# Reworking a Nanobody Against a Phage-Like gp16 Protein

## The starting design

The target is Mu-like prophage protein gp16 from Rhodobacterales; the sequence shown may be one domain of it. The binder is a nanobody, a single antibody domain that usually grips its target through three loops, CDR1 to CDR3. Residues are numbered sequentially along each chain as shown.

Target sequence: MTISTNQLKLLWTAKTKVRLKDDDFRVALIHLTGCTSTKELDTDGFDVMMGLMEWMGFNPVSAHGPNYGDRPGMASFRQIEFIRTLWHEYTGGKAGEDELNKWLLSKWKLSSLRFLRADKAGKVITALKVMKSRAA

Starting binder sequence: QVQLVESGGGLVQPGGSLRLSCAASGFTFSSAQMNWYRQVPGQGLEWVTSIYPDGRIFYADSVKGRFTVSRDNPKSTVSLQMNSLKPEDTGVYYCMALIYRRRSKLHWGQGTQVTVSS

This is the structural model for those sequences.
Amino acid sequence: MTISTNQLKLLWTAKTKVRLKDDDFRVALIHLTGCTSTKELDTDGFDVMMGLMEWMGFNPVSAHGPNYGDRPGMASFRQIEFIRTLWHEYTGGKAGEDELNKWLLSKWKLSSLRFLRADKAGKVITALKVMKSRAA
Amino acid sequence: QVQLVESGGGLVQPGGSLRLSCAASGFTFSSAQMNWYRQVPGQGLEWVTSIYPDGRIFYADSVKGRFTVSRDNPKSTVSLQMNSLKPEDTGVYYCMALIYRRRSKLHWGQGTQVTVSS
């Protein structure tokens, strides 16, 4: 079945935020999902397109929320929320998700918290606690 | 664990050639659609080419006739032969595997820098 209006709005918002040109978006849509219109997308095609947007730096705030819910094998909701809290405290509120993603890519080779696995989540938390402690 | 490792990037003069390679592991390579994307300074992310499991190949208009993608399923590699390089081809080139049967469907390499400059 095709995706919801809210999913369409999220995808369009993501495209705008990452500044992907219309032609590049259309080409990605065709070659990654086989669709010529976003209205044709099913759940799998939506996940593909959102995965591209997230790799490009989009951090979704929609129905799944910024903490991505509970996913087996991945960092838990509480771990992701705690990481964002530590980042806020460490930076004094001066750096946001874009700066966090740069740090994650540089230090942990992750484009966003969405891709943080459970076995690394504790290590990221520990690193941020040490960084925060030394900055205080 | 899906891994994609690009190689073959470097500095080349206009009109020169480079061959990029992407070594893949951790999935059934022959079933995956393989793709090349590039991050071009000032232009953002740009699709370069796709090669499908069934052998179909598509290129961006900007690279047609100059770039050739190929795959070697026994070796789990995809290659991009880049000829007649131009300064506008400068960028970070990413190999990407599309695998629908996985929860995370897109899998990206770390990227390899290509610089075309006098």

The structures here are computed, and so are the verdicts on binding: they reflect how good each interface looks to a model, and no experiment stands behind them.

In the starting model, the binder lay across target helices with a greasy strip and an acidic patch. Binder L106, in CDR3, sat against target V48, G51 and L52, while L98 covered L32 and V48. Nearby, Y100 hydrogen-bonded to the backbone of L32 and packed on D44 and V48, and K105 formed a salt bridge with D44. In CDR2, Y52 hydrogen-bonded to H31, both backbone and side chain, and F58 packed on the same residue. Q33 in CDR1 also bonded to the H31 backbone. Framework residues L45, Y94 and W108 gathered around target W55, and W47 covered V27 and H31.

Each round below made one or more swaps in the parent sequence, the best design so far.

## Round 1: L106F

If L106F is engineered into this binder, the target is predicted to find it a far looser partner than the parent sequence. L106 had nestled against target V48, G51 and L52; with phenylalanine there, the model could not settle on a trustworthy placement. The larger, rigid ring was probably a poor fit where leucine had been snug. The parent stayed as it was.

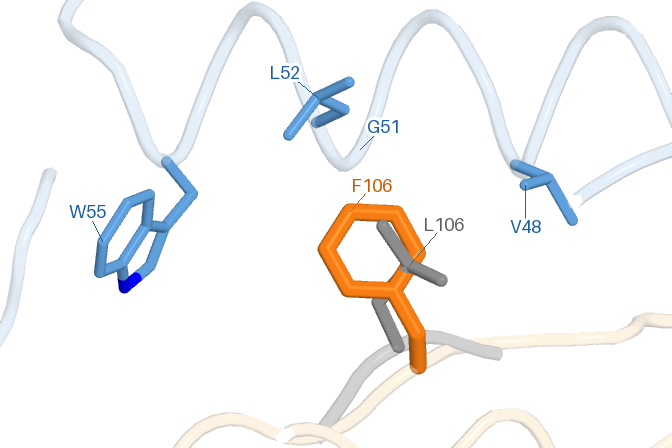
L106F in close-up, with the old side chain in gray, the new one in orange and target residues V48, G51, L52 and W55 in blue. The close-ups each come from a single predicted structure, whose polar contacts are dashed; the description keeps to bonds found in a majority of the models.

## Round 2: F58Y + Y100F + S104Y + L106R

Following F58Y, Y100F, S104Y and L106R together, this binder was predicted to bind the target far more weakly. The whole pose changed. R106 left the greasy strip for target E54 and P60, forming a salt bridge with E54. Y58 only grazed R84 and E97, and neither F100 nor Y104 held a steady contact. A charged arginine probably suits the nonpolar surface around V48 and L52 badly, though four swaps together cannot be untangled. None was kept.

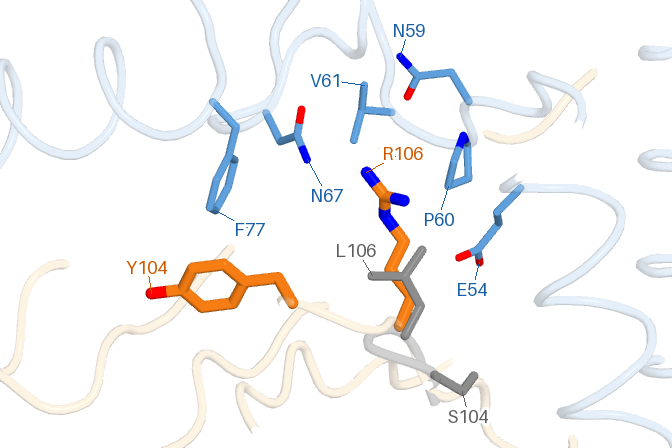
L106R and S104Y in close-up, near target residues E54, N59, P60, V61, N67 and F77.

## Round 3: Y52W

Summary for Y52W: a predicted setback, though not among the largest. Y52 in CDR2 had hydrogen-bonded to target H31 through both its backbone and its side chain. W52 still packed on H31, but in a shifted pose and without those bonds. Tryptophan lacks tyrosine's hydroxyl, which may account for the loss. The parent sequence kept Y52.

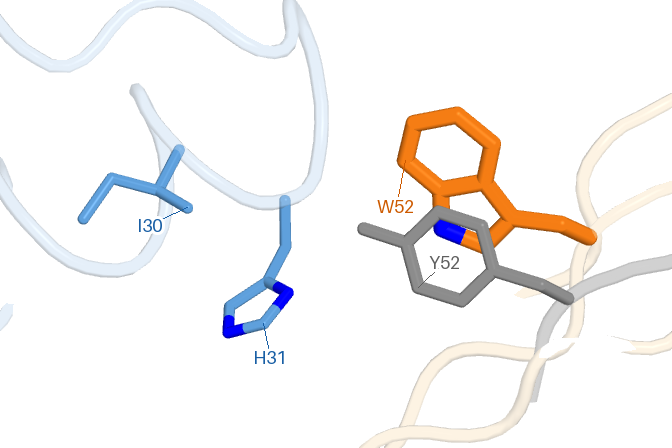
Y52W in close-up, beside target residues I30 and H31.

## Round 4: L98Y

Within the binder, the L98Y change was predicted to decrease affinity for the target greatly. L98, in CDR3, had covered target L32 and V48. The model found no placement for Y98 that it could stand behind. Tyrosine is bulkier and carries a polar hydroxyl, so it was probably ill suited to a space leucine had filled. L98 stayed.

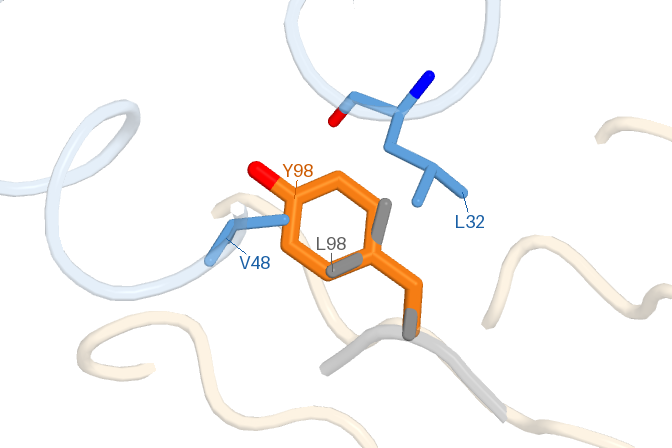
L98Y in close-up, with target residues L32 and V48.

## Round 5: Y52H + L106F

Y52H and L106F together probably impair binding severely, by the model's reckoning. The parent's Y52 bonded to target H31, and its L106 packed on V48, G51 and L52; neither replacement could be placed reliably. L106F had already done badly alone, so it may explain much of this result, leaving the effect of histidine at 52 unknown. The parent was unchanged.

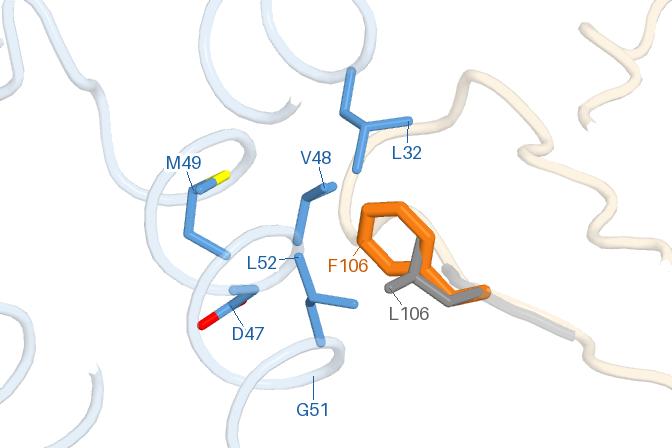
L106F in close-up, with target residues L32, D47, V48, M49, G51 and L52.

## Round 6: Y100E + L106F

Computed against the parent sequence, Y100E plus L106F came out strongly negative for binding. Y100 had bonded to the backbone of target L32 and packed on D44 and V48. Glutamate would bring a negative charge toward the acidic D44, a likely source of repulsion. Again the pose was unreliable, and L106F was present too, so the blame cannot be divided. Both swaps were dropped.

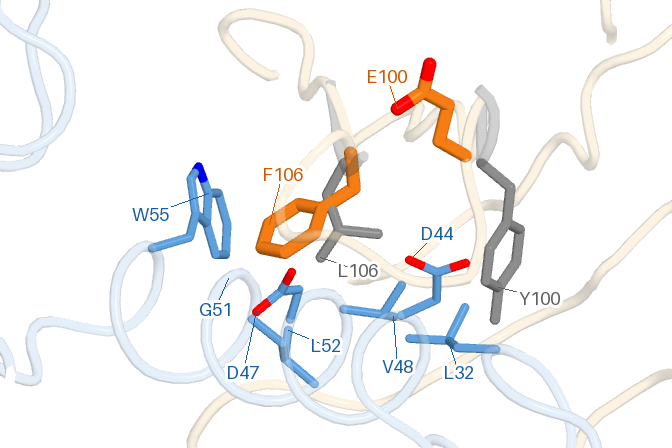
L106F and Y100E in close-up, with target residues L32, D44, D47, V48, G51, L52 and W55.

## Round 7: N35G

If N35G is engineered into this binder, the target is expected to find it a much looser partner. N35, at the end of CDR1, merely brushed target L32, so lost contact explains little. Glycine removes the side chain and makes the backbone more flexible, which may have disturbed the loop; the model offered no dependable pose. N35 remained.

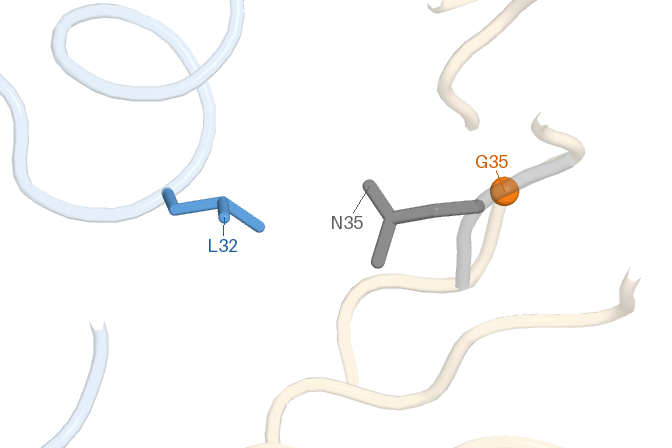
N35G in close-up, near target residue L32.

## Round 8: P53S

Following P53S, this binder was predicted to bind the target more strongly. Position 53, in CDR2, had no steady contact with the target as proline and gained none as serine, yet the pose shifted. The contacts do not explain the gain. P53S was carried forward into a new parent sequence.

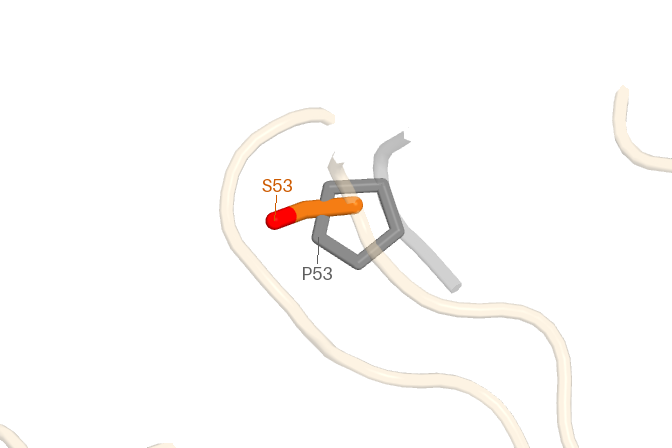
P53S in close-up, with no target residue near enough to be drawn.

## Round 9: F58Y + L98I

Summary for F58Y plus L98I: a predicted improvement. Y58 still packed on target H31, and I98 still covered L32 and V48. Around them, the pose shifted: framework Y37 now packed on L32 and K105 reached D47, while Y52 lost its bond to the H31 side chain but kept the one to its backbone. Isoleucine is as greasy as leucine but differently shaped, so it may have let the loop settle differently. Which swap helped is unresolved; both joined the parent.

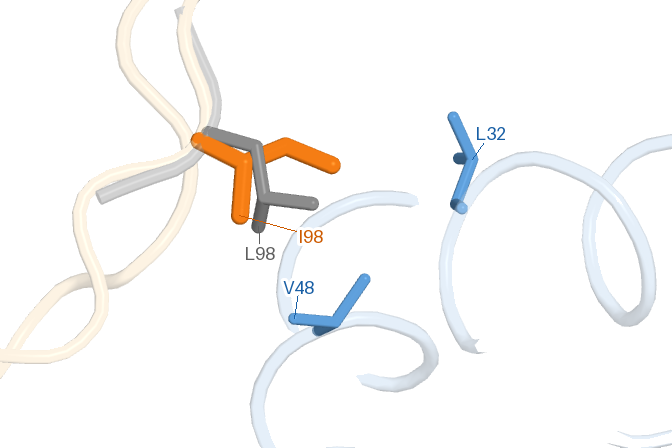
L98I in close-up, against target residues L32 and V48.

## Round 10: Y58N + Y100T + R103Q + L106F

Within the binder, the combined Y58N, Y100T, R103Q and L106F change was predicted to decrease affinity for the target sharply. N58 still touched H31, but T100 lost Y100's contacts with L32, D44 and V48. F106 kept G51 and L52 but not V48, and K105 lost the salt bridge it now made with D47. Threonine is probably too short to replace tyrosine's reach. The separate effects are unknown, and the parent stood.

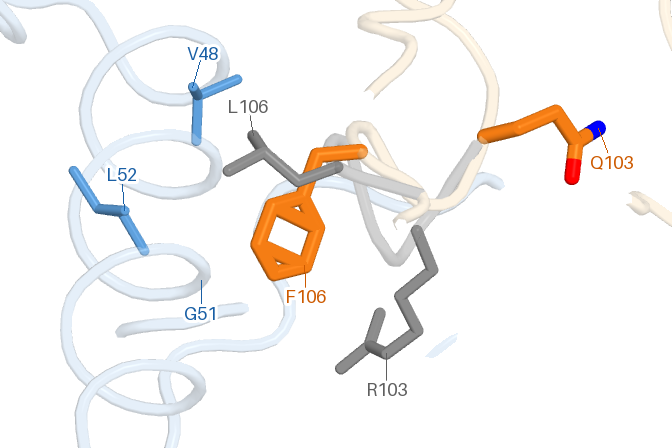
L106F and R103Q in close-up, with target residues V48, G51 and L52.

## Round 11: N35S + Y100N

N35S and Y100N together probably impair binding badly, according to the model. S35 replaced a residue that only brushed target L32, whereas N100 replaced one that bonded to the L32 backbone and packed on D44 and V48. Asparagine lacks tyrosine's aromatic ring, a plausible cost, but no reliable pose emerged to test the idea. Neither swap was kept.

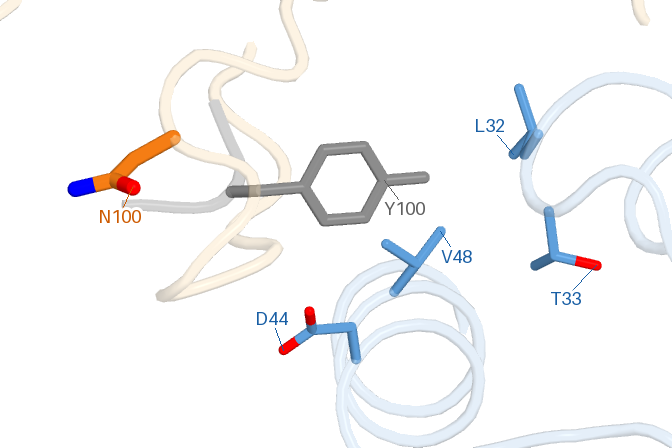
Y100N in close-up, with target residues L32, T33, D44 and V48.

## Round 12: Y52F + I98L + Y100W + L106F

Computed against the parent sequence, Y52F, I98L, Y100W and L106F together were heavily negative for binding. All four sites had touched the target: Y52 at H31, I98 and Y100 around L32 and V48, and L106 at V48, G51 and L52. None of the new side chains could be placed with confidence. Phenylalanine at 52 lacks the hydroxyl that tyrosine used, one possible cost among several. The parent held.

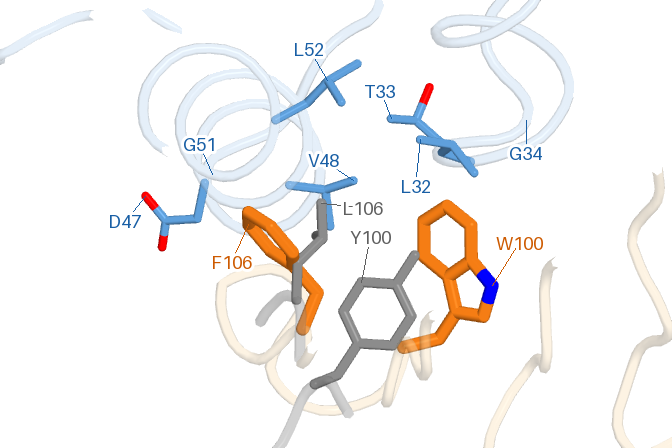
Y100W and L106F in close-up, with target residues L32, T33, G34, D47, V48, G51 and L52.

## Round 13: S50T + I98L

If S50T and I98L are engineered into this binder, the target is predicted to find it a looser partner, by a moderate margin. T50, in CDR2, brushed H31 just as S50 had, and L98 still covered L32 and V48. Y52 regained its bond to the H31 side chain, but Y37 let go of L32 and K105 of D47. Losing that opposite-charge pairing may have outweighed the regained bond. I98 and S50 stayed.

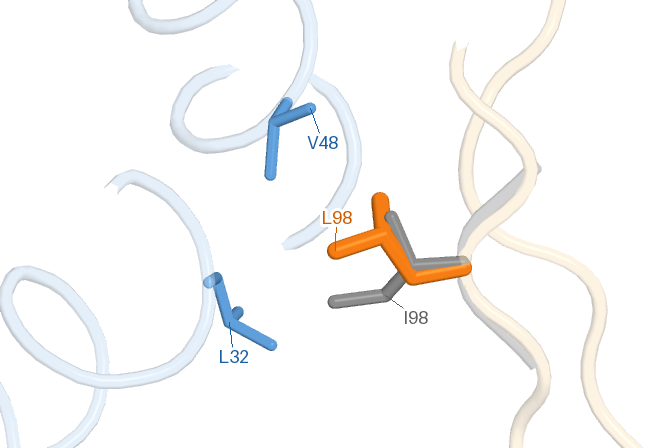
I98L in close-up, against target residues L32 and V48.

## Round 14: K105M

Following K105M, this binder was predicted to bind the target far more weakly. K105 had packed on D44, D47 and V48 and formed a salt bridge with D47. M105 held no steady contact, and Y100 lost its packing on D44 and V48 as the pose shifted. Methionine carries no charge to offer the acidic patch, the likeliest reason for the drop. K105 was retained.

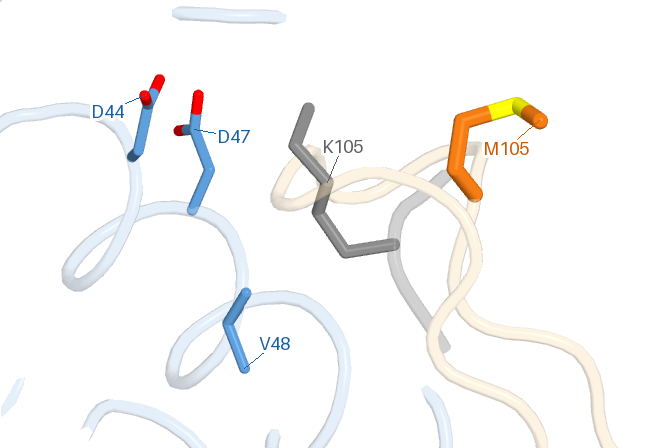
K105M in close-up, with target residues D44, D47 and V48.

## Round 15: K105D + L106Q

Summary for K105D plus L106Q: a large predicted setback. Aspartate put a negative charge where lysine had faced target D44 and D47, so repulsion is a reasonable inference. Q106 also replaced a greasy side chain beside V48, G51 and L52 with a polar one. No dependable pose resulted, and the two effects cannot be separated. The parent was untouched.

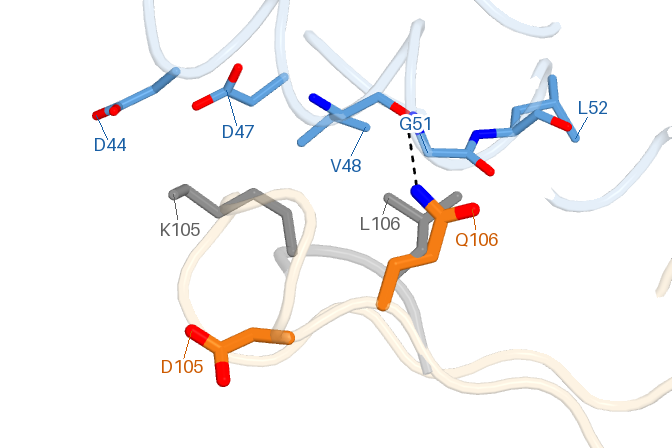
L106Q and K105D in close-up, with target residues D44, D47, V48, G51 and L52.

## Round 16: S53A + R56N

Within the binder, the S53A and R56N change was predicted to decrease affinity for the target by a wide margin. Neither CDR2 position touched the target before or after. The visible difference lay elsewhere, in the loss of K105's salt bridge with D47. How the swaps might cause that is not evident from the contacts. S53 and R56 stayed.

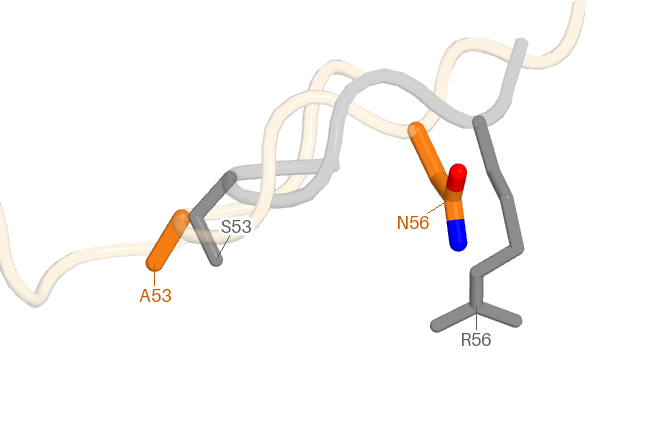
S53A and R56N in close-up, with no target residue near enough to be drawn.

## Round 17: N35I + Y58K + I98M + L106N

N35I, Y58K, I98M and L106N together probably impair binding severely, on the model's evidence. The swaps affected the brush with L32 at 35, the packing on H31 at 58, and the greasy contacts of I98 and L106. None of the replacements could be placed reliably. Polar asparagine in L106's nonpolar setting is one likely fault, but not a proven one. All four were dropped.

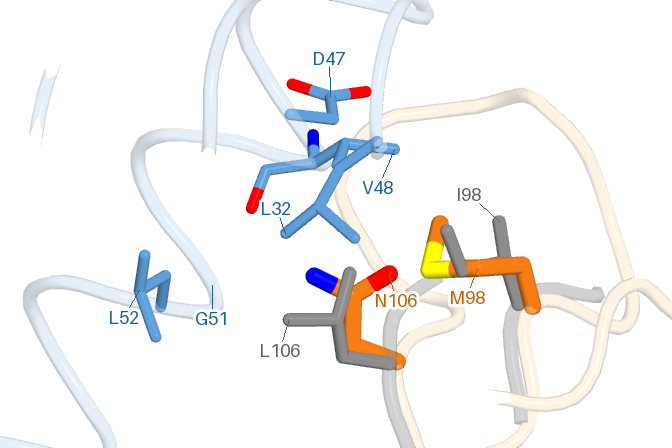
L106N and I98M in close-up, with target residues L32, D47, V48, G51 and L52.

## Round 18: Y52W + I99V + Y100R + S104L

Computed against the parent sequence, Y52W, I99V, Y100R and S104L together were positive for binding. R100 gave up Y100's bond to the L32 backbone and its packing, but formed a salt bridge with D44. L104 packed on D44 and V48, where S104 had held nothing steady. In the shifted pose, R103 formed a salt bridge with D47 as K105 lost its contacts there. W52 gave up Y52's bond and grazed H31, L32, T33 and G34; V99, like I99, held no steady contact. Arginine's positive charge suits the acidic patch, a probable contributor, though the credit belongs to the set. All four were carried forward.

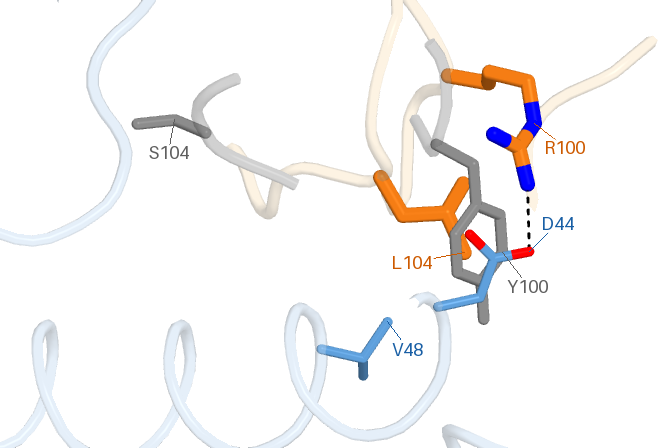
Y100R and S104L in close-up, with target residues D44 and V48.

## The final design

The round 18 sequence was the overall best, predicted to be a far stronger binder than the starting design. It combined P53S, F58Y and L98I with Y52W, I99V, Y100R and S104L.

Final binder sequence: QVQLVESGGGLVQPGGSLRLSCAASGFTFSSAQMNWYRQVPGQGLEWVTSIWSDGRIYYADSVKGRFTVSRDNPKSTVSLQMNSLKPEDTGVYYCMAIVRRRRLKLHWGQGTQVTVSS

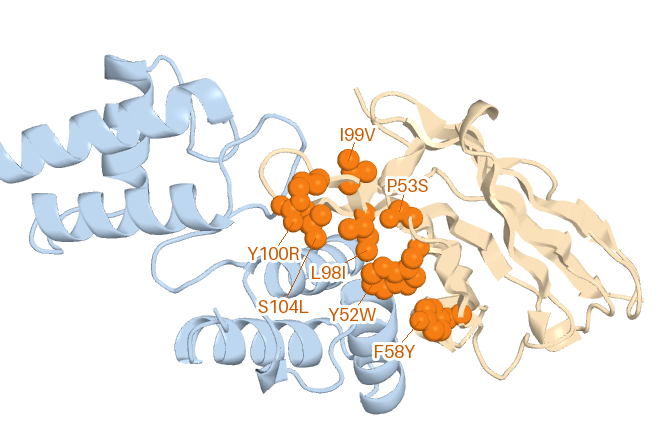
The whole final complex, with the target in pale blue, the binder in pale orange and the side chains that differ from the start as orange spheres.

## What this target wants from a binder

The predictions favor a greasy core flanked by positive charge. At 106, leucine against V48, G51 and L52 was the only residue that held up: phenylalanine failed alone, and arginine, glutamine and asparagine failed in company. At 98, a branched, nonpolar side chain suits L32 and V48; isoleucine was present in the best designs, while tyrosine failed alone.

The acidic pair, D44 and D47, favors a positive partner. Losing K105's charge was costly in the parent of that time, yet in the final model R100 and R103 did the pairing instead. Acidic residues facing this patch are best avoided. Position 104 can add a greasy contact through leucine, though that swap was never tested alone.

Around H31, an aromatic residue at 58 and Q33 serve well. Position 52 depends on its surroundings: tryptophan hurt in the starting design but was accepted in the final set. Framework residues L45, W47, Y94 and W108 supply steady contacts and were never varied, so their tolerance is unknown.

Finally, quiet positions deserve care. Changes at 35 and 53 were followed by large predicted effects that direct contacts could not explain.